# Designing a minibinder for the bAvd-like domain-containing protein from Oceanospirillales

Target sequence: MGGSQFILRQKLEDFSFYFFPIIDRFPTREKWALCSQIKNCVYRLMRRCIQVEKSRDKRRFAFEMDVDMELLRYLIRLAHKSRYLNSKRLQTVSQKVGELGRILGGMLRSFGVQP

Starting binder: SIEYLEGVVDQAEDRVENDNKEQNGSGEPVDYGEVLASLIRAQAGLREVLRTSTDPKVRALAIKLLKLAAKVFAKALAKSPEGLAEAMEILAQ

Predicted complex (target, then binder):
């Protein structure tokens, strides 16, 4: 029951170690725009994992994570449309986000929250 | 971490593969000294992962990344033979 938020936080950390160096090479104008939005979204997801662990209001934080996961997918798609990510890199990042999404989906189902 | 090393190798691949496409974009010319230095450091890290890890998935990824890093290194060196000397200067710092 209580292991999935810990696993998801670990996987989010792993994702950040992979992806953040890549986005750091986006054009400098994006440092305080797209890059910061991606980083903030991932950090917020990490924070929500901690809140799910520590709070009785688990459904609320799990719902907020579902919203942030959709935002993350959108921001990655925007990076690709802007040509900051090529198709090969988009595929790799999407596979990693897919793994995060599956863990979150299992967590949502365990709390009775539908994606 | 293996995820960081994966990112380094993937980034290097993208820089080398996209070099000709940068001529019309806002991107800067590829610094092959930096690319080659990063690949040398990544390969050392990946060999350390293989020496210390017992996780079959981690080991398999490290082997895959070592093979990819070798291919990218060869391509980068072919594009900039003088880049290796530049890389050695960077690594000596």
């Amino acid at each position: 029951m209580g292991g999935s938020q810990f696993i998801l936080r670990q996987k989010l950390e792993d994702f950040s170690f992979y992806f953040f160096p890549i986005i750091d090479r986006f054009p400098t104008r994006e440092k305080w725009a797209l890059c910061s939005q991606i980083k903030n979204c991932v950090y917020r997801l990490m924070r929500r994992c901690i809140q799910v662990e520590k709070s009785r209001d688990k459904r609320r934080f799990a719902f907020e994570m579902d919203v942030d996961m959709e935002l993350l997918r959108y921001l990655i798609r925007l990076a690709h449309k802007s040509r900051y990510l090529n198709s090969k890199r988009l595929q790799t990042v999407s596979q990693k986000v897919g793994e995060l999404g599956r863990i979150l989906g299992g967590m949502l189902r365990s709390f009775g929250v539908q994606p | 971490s293996i995820e960081y090393l994966e990112g380094v190798v993937d980034q290097a691949e993208d820089r080398v593969e996209n070099d000709n496409k940068e001529q019309n974009g806002s991107g800067e010319p590829v610094d092959y000294g930096e690319v080659l230095a990063s690949l040398i450091r990544a390969q050392a890290g990946l060999r350390e992962v293989l020496r210390t890890s017992t996780d079959p998935k981690v080991r398999a990824l490290a082997i895959k990344l070592l093979k990819l890093a070798a291919k990218v290194f060869a391509k980068a060196l072919a594009k900039s033979p003088e880049g290796l000397a530049e890389a050695m200067e960077i690594l000596a710092q």

All structures and binding effects described here are computed, and none has been measured.

## Helix 1, helix 4 and a loop

Q: In the opening round, what's the predicted binding outcome of swapping the binder's Tyr4 to Leu?

A: A reduction, so the starting design remains the template, meaning the best design so far. Tyr4, in helix 1, rests against the target's Pro21, while the leucine variant cannot be placed reliably. Aromatic rings stack well on proline, which leucine probably cannot match.

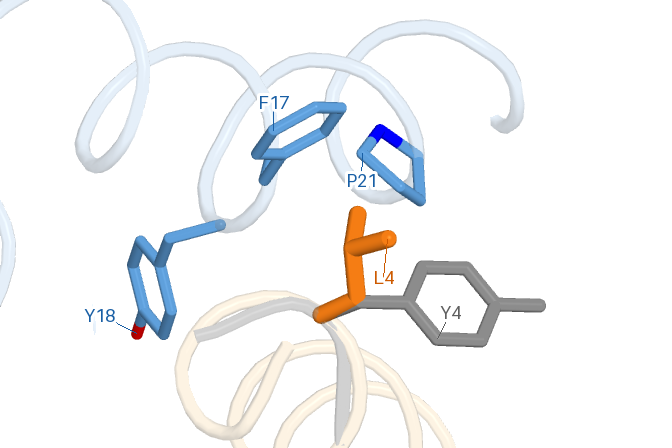
Tyr4 to Leu, overlaid on the earlier pose, with the old side chain gray, the new one orange and target Phe17, Tyr18 and Pro21 blue. Throughout, dashed lines are the polar contacts of just the one model drawn; the text counts only contacts that most of the models share.

Q: How does the Glu89 to Ala variant stack up against the template on predicted binding?

A: Ahead of it, and it becomes the template. Neither side chain at this helix 4 position keeps in touch with the target, so contacts don't explain the gain.

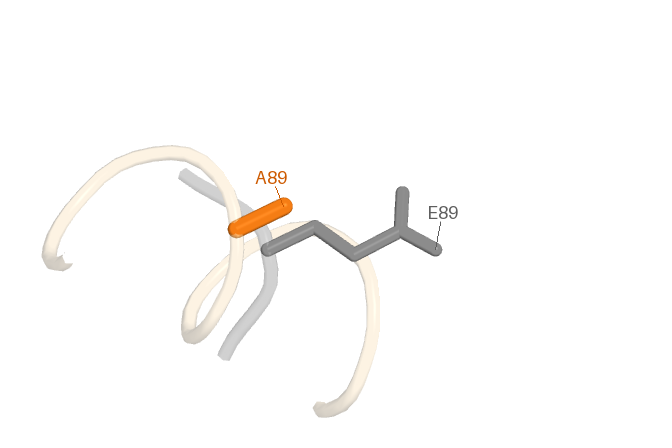
Glu89 to Ala, with no target residue near enough to draw.

Q: Which direction does the predicted affinity move with Gln23 to Asn?

A: Downward. This binder loop residue leans on the target's Arg83 as glutamine but holds no lasting contact as asparagine. One carbon shorter, it may simply fail to reach.

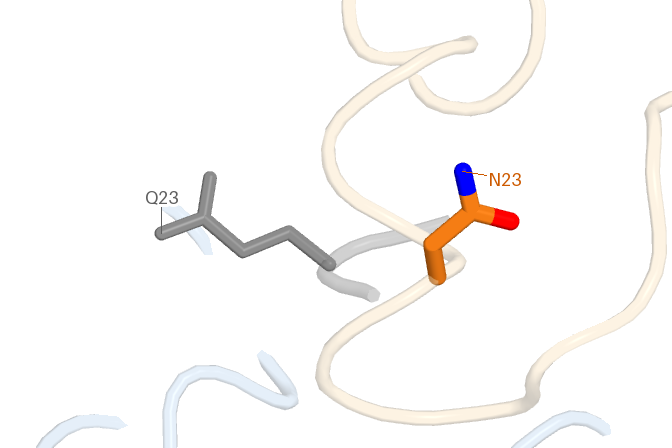
Gln23 to Asn, overlaid on the new pose, with no target residue in range.

## The helix 1 face

Q: What's the modelled binding outcome of swapping the binder's Asp14 to Gln?

A: A reduction. Asp14 hydrogen-bonds to the target's Asn86 and forms a salt bridge with its Arg89. Neutral glutamine keeps neither, and the binder sits differently. The loss of both links, with nothing in return, is the likely cause.

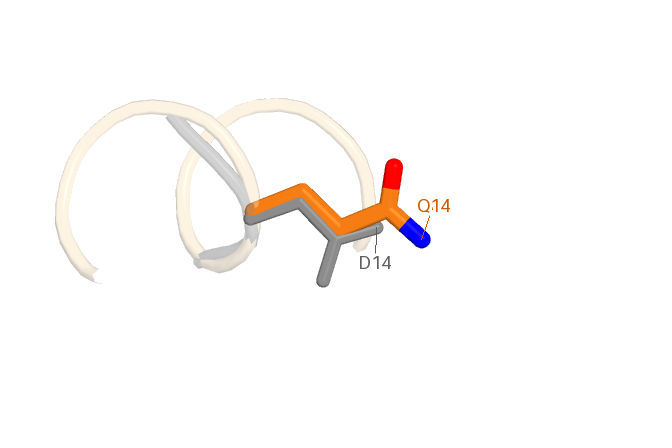
Binder Asp14 to Gln, overlaid on the new pose, with no target residue nearby.

Q: How does Glu13 to Gln compare with the template on predicted binding?

A: Far behind it. Glu13 forms salt bridges with both Lys88 and Arg89 of the target, and the variant has no dependable pose. Glutamine has nearly the same shape, which points to the missing charge.

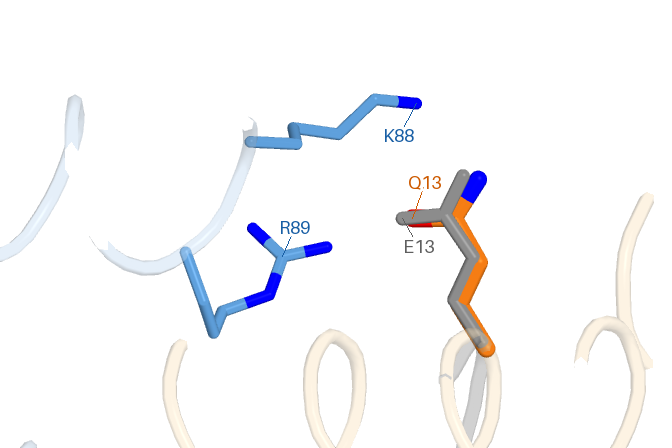
Glu13 to Gln, overlaid on the earlier pose beside target Lys88 and Arg89.

Q: Which way does the expected affinity move with Tyr4 to His?

A: Sharply downward. The model can no longer settle on a binding arrangement. Histidine is aromatic, but smaller and more polar than tyrosine. Taken with leucine, this suggests that the target's Pro21 prefers a broad ring.

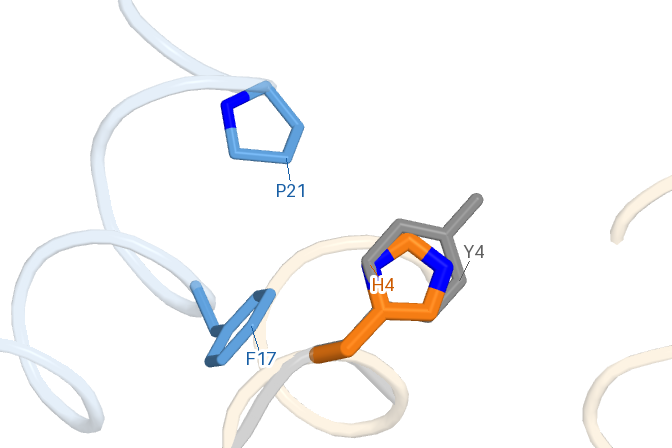
Tyr4 to His, overlaid on the earlier pose beside target Phe17 and Pro21.

Q: What's the predicted binding outcome of Glu6 to Gln?

A: A large reduction. Glu6 lies against the target's Tyr18 and pairs with its Lys96, whereas the variant's placement is uncertain. An amide could still cover the ring but cannot form a salt bridge, so charge again seems decisive.

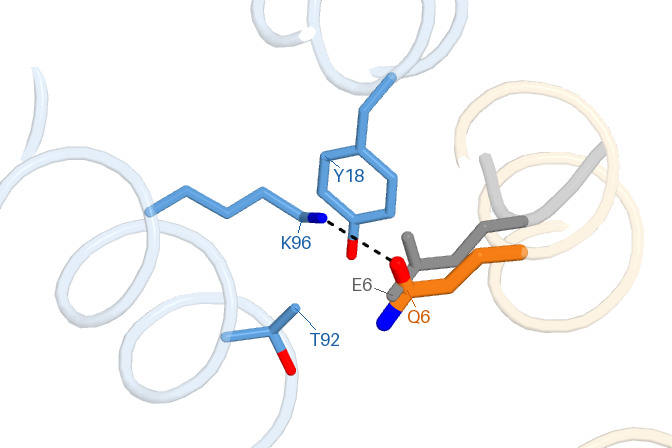
Glu6 to Gln near target Tyr18, Thr92 and Lys96.

Q: How does the Gly7 to Tyr variant stack up on computed binding?

A: Far behind the template. Gly7 only grazes the target's Tyr18 and Ile22, and tyrosine yields no trustworthy pose. Having no side chain probably lets helix 1 lie close to the target, leaving no room for a ring.

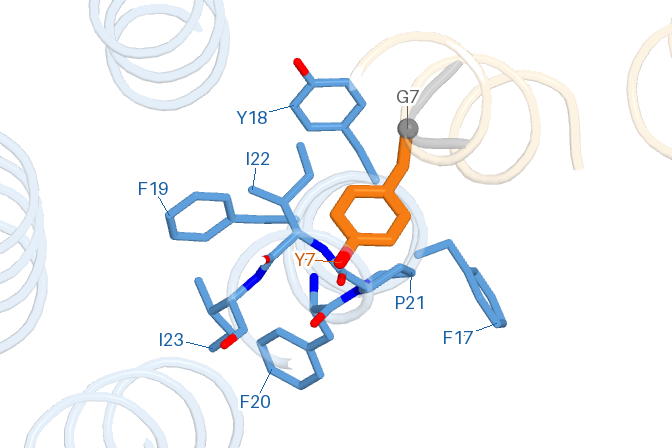
Gly7 to Tyr, overlaid on the earlier pose against target Phe17 through Ile23.

Q: Which direction does the predicted affinity take with the binder's Asp14 to Tyr?

A: Steeply downward. Tyrosine gives up the charge that pairs with the target's Arg89, and no convincing complex emerges. It apparently offers nothing to replace the aspartate's links to Arg89 and Asn86.

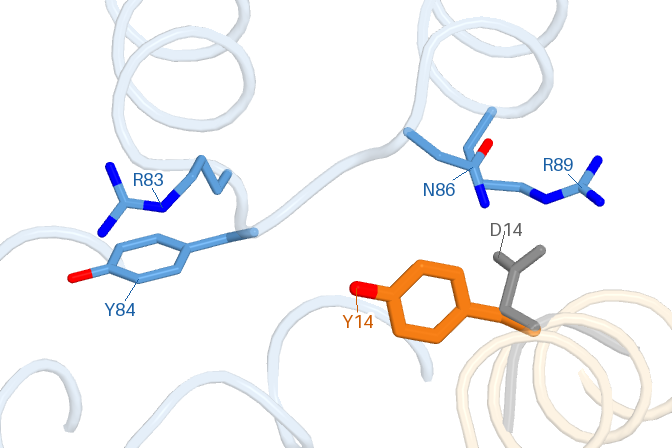
Binder Asp14 to Tyr, overlaid on the earlier pose near target Arg83, Tyr84, Asn86 and Arg89.

## The N-terminus, helix 3 and a loop

Q: What's the expected binding outcome of Ser1 to Asn?

A: A large reduction. Ser1, just ahead of helix 1, merely brushes the target's Phe17, yet the variant cannot be positioned with confidence. So light a contact does not account for the drop.

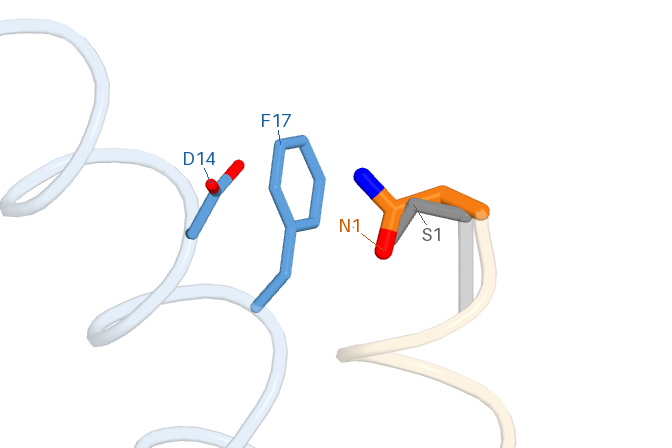
Ser1 to Asn near target Asp14 and Phe17.

Q: How does Leu77 to Lys fare against the template on predicted binding?

A: Far ahead of it, and this round supplies the new template, which also retains Ala89. Position 77, in helix 3, has no persistent target contact before or after. The effect may be indirect, perhaps through the binder's own fold.

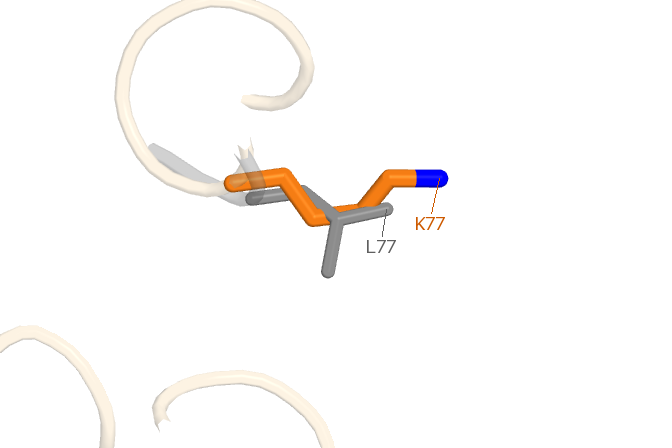
Leu77 to Lys, with no target residue close enough to show.

Q: Which way does the modelled affinity move with Asn24 to Ser?

A: It stays about where it is, and the template is kept. This loop residue trades a faint touch on the target's Arg25 for one on Pro27. Elsewhere, binder Gln11 loses its hydrogen bond to the target's Pro21 backbone, and binder Glu34 its salt bridge with Arg25. Neither link appears essential.

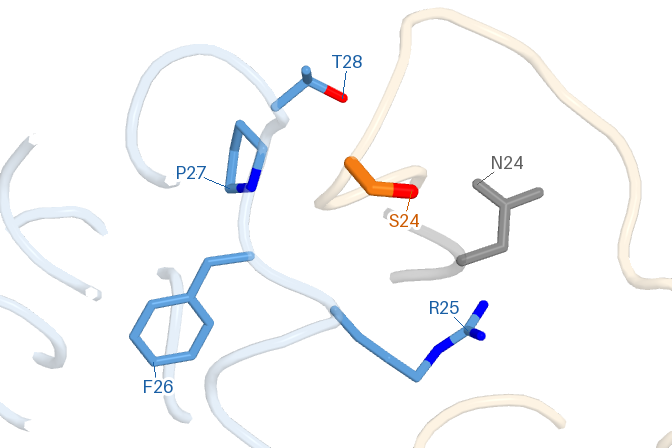
Asn24 to Ser, overlaid on the new pose beside target Arg25, Phe26, Pro27 and Thr28.

## The middle of helix 1

Q: What's the predicted binding outcome of Glu13 to Lys?

A: A reduction. Two salt bridges give way to glancing contact with the target's Lys88 and Arg89, which now face a like charge. Binder Asp14 gains packing on Arg89, and binder Glu22 pairs with the target's Arg83, perhaps softening the loss. As with glutamine, the acid seems to be missed.

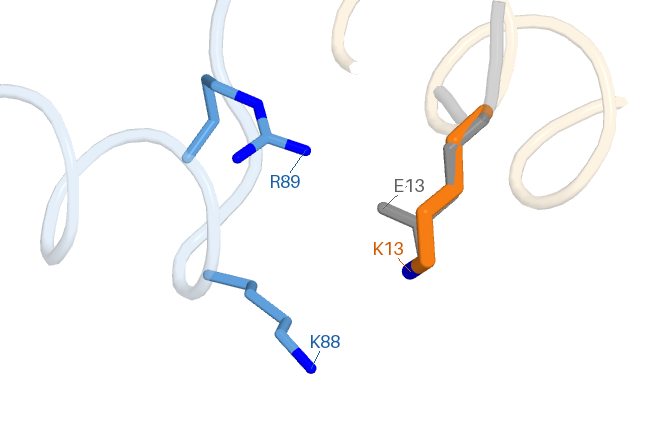
Glu13 to Lys facing target Lys88 and Arg89.

Q: How does the Arg15 to Leu variant stack up on expected binding?

A: Roughly level, so the template stands. Leucine preserves the packing on the target's Arg25 and removes a close pairing of positive charges. Binder Gln11 gains a hydrogen bond to Arg25 and binder Asp14 packs against target Arg89, but Glu34 loses its bridge to Arg25. These changes may cancel.

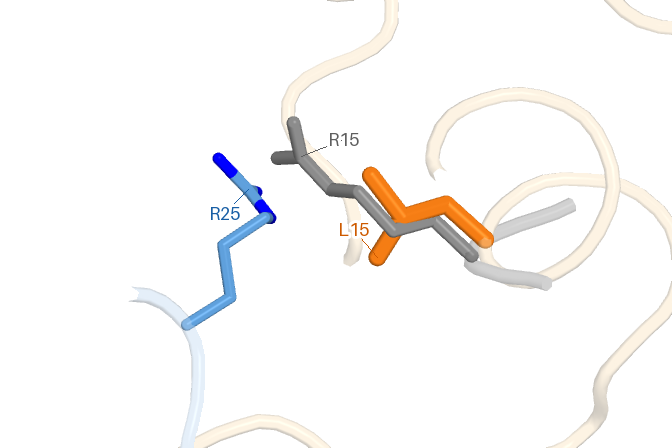
Arg15 to Leu beside target Arg25.

Q: Which direction does the computed affinity move with Asp10 to Trp?

A: Far downward. Asp10 nestles against the target's Tyr18 and Arg89, hydrogen-bonding to the first and forming a salt bridge with the second. With tryptophan, the pose is unresolved. Lost charge, added bulk or both could be responsible.

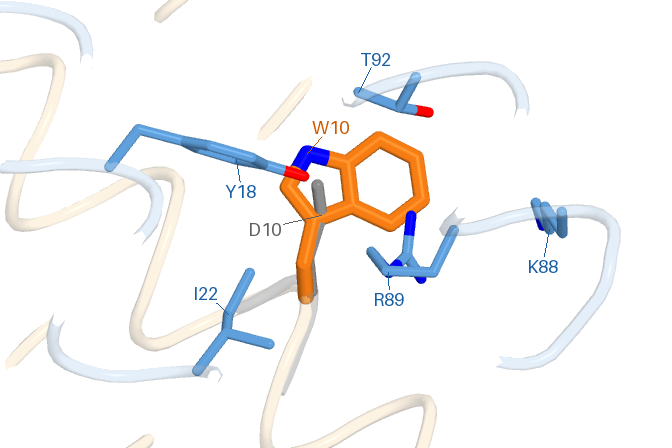
Asp10 to Trp, overlaid on the earlier pose among target Tyr18, Ile22, Lys88, Arg89 and Thr92.

Q: What's the modelled binding outcome of the binder's Asp14 to Ala?

A: A large reduction. Alanine scarcely reaches the target's Asn86 and Arg89, probably too small to make up for either polar link. Binder Gln11 also exchanges its hydrogen bond to the Pro21 backbone for packing on the target's Ile22.

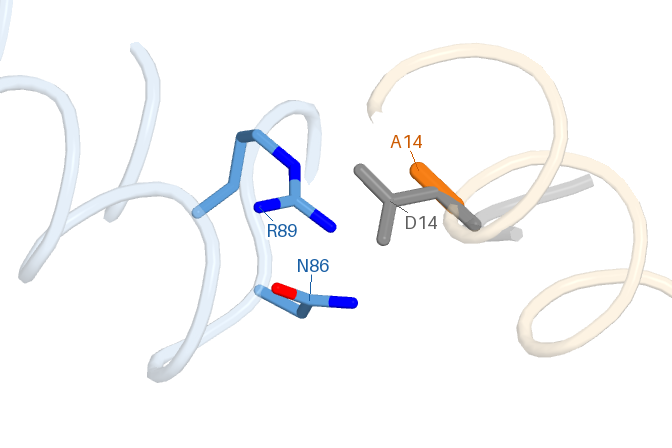
Binder Asp14 to Ala near target Asn86 and Arg89.

Q: How does the binder's Asp14 to Phe compare on predicted binding?

A: Roughly level, leaving the template unchanged. The polar links go, but the ring settles against the target's Tyr84, Leu85 and Asn86. Binder Glu3 gains contact with target Phe17, and Gln11 shifts as in the previous round. New packing seems to repay the loss. Tyrosine's extra hydroxyl may prevent this fit, though that swap was made on an earlier template.

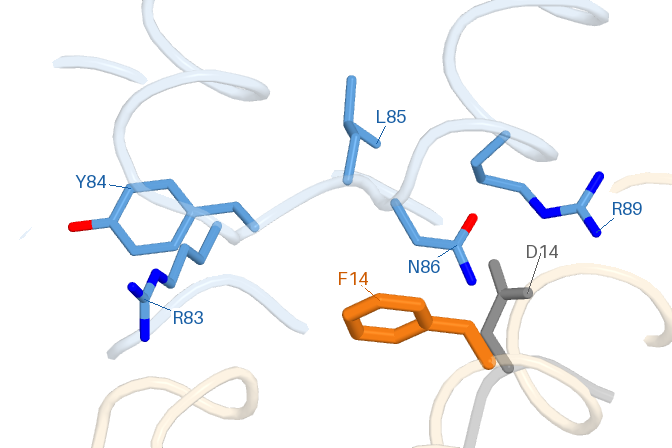
Binder Asp14 to Phe beside target Arg83, Tyr84, Leu85, Asn86 and Arg89.

Q: Which way does the predicted affinity move with Gln11 to Ala?

A: Upward, and the swap joins the template. Glutamine's hydrogen bond to the target's Pro21 backbone and its contact with Arg25 are replaced by packing on Ile22. Binder Tyr4 now also meets target Phe17, and binder Glu28 hydrogen-bonds to target Thr28. A small nonpolar side chain may let the helix seat more snugly.

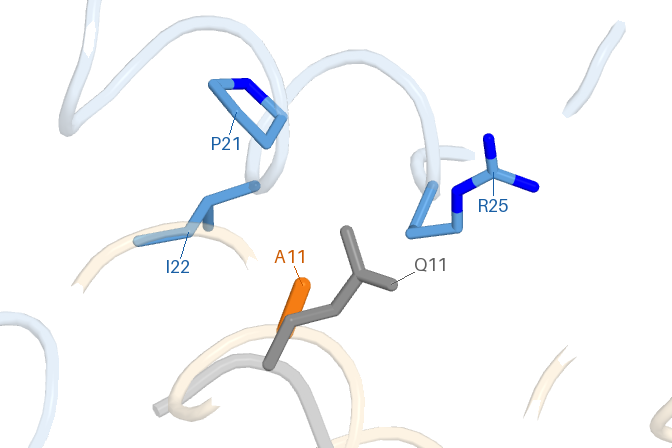
Gln11 to Ala near target Pro21, Ile22 and Arg25.

## What the target wants

The best design combines Glu89 to Ala, Leu77 to Lys and Gln11 to Ala. It has a confidently modelled interface and is predicted to bind far better than the start.

Final binder: SIEYLEGVVDAAEDRVENDNKEQNGSGEPVDYGEVLASLIRAQAGLREVLRTSTDPKVRALAIKLLKLAAKVFAKAKAKSPEGLAEAMAILAQ

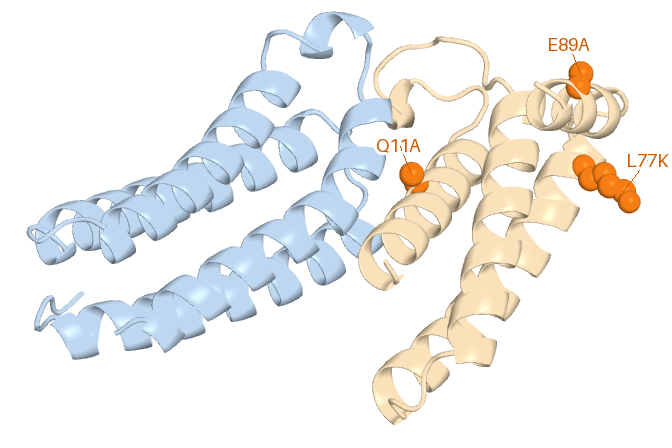
The final complex, with the target pale blue, the binder pale orange and the changed side chains as orange spheres.

The predictions favor an interface carried by binder helix 1, with a row of acids: Glu6 for the target's Lys96, Asp10 for its Tyr18 and Arg89, Glu13 for Lys88 and Arg89, and Asp14 for Asn86 and Arg89. Phenylalanine is the only tested substitute that holds level at binder position 14.

Against the target's nonpolar patch of Phe17, Pro21 and Ile22, they favor a broad ring at binder position 4, glycine at 7 and alanine at 11. Ser1 and Gln23 are best kept, while positions 15 and 24 tolerate leucine and serine, respectively. Lys77 and Ala89 help in the models without steady target contact.

The changes to avoid, according to the predictions, are neutralizing or reversing the acids without compensating packing, shrinking the ring at position 4, and putting a large ring at position 7 or 10.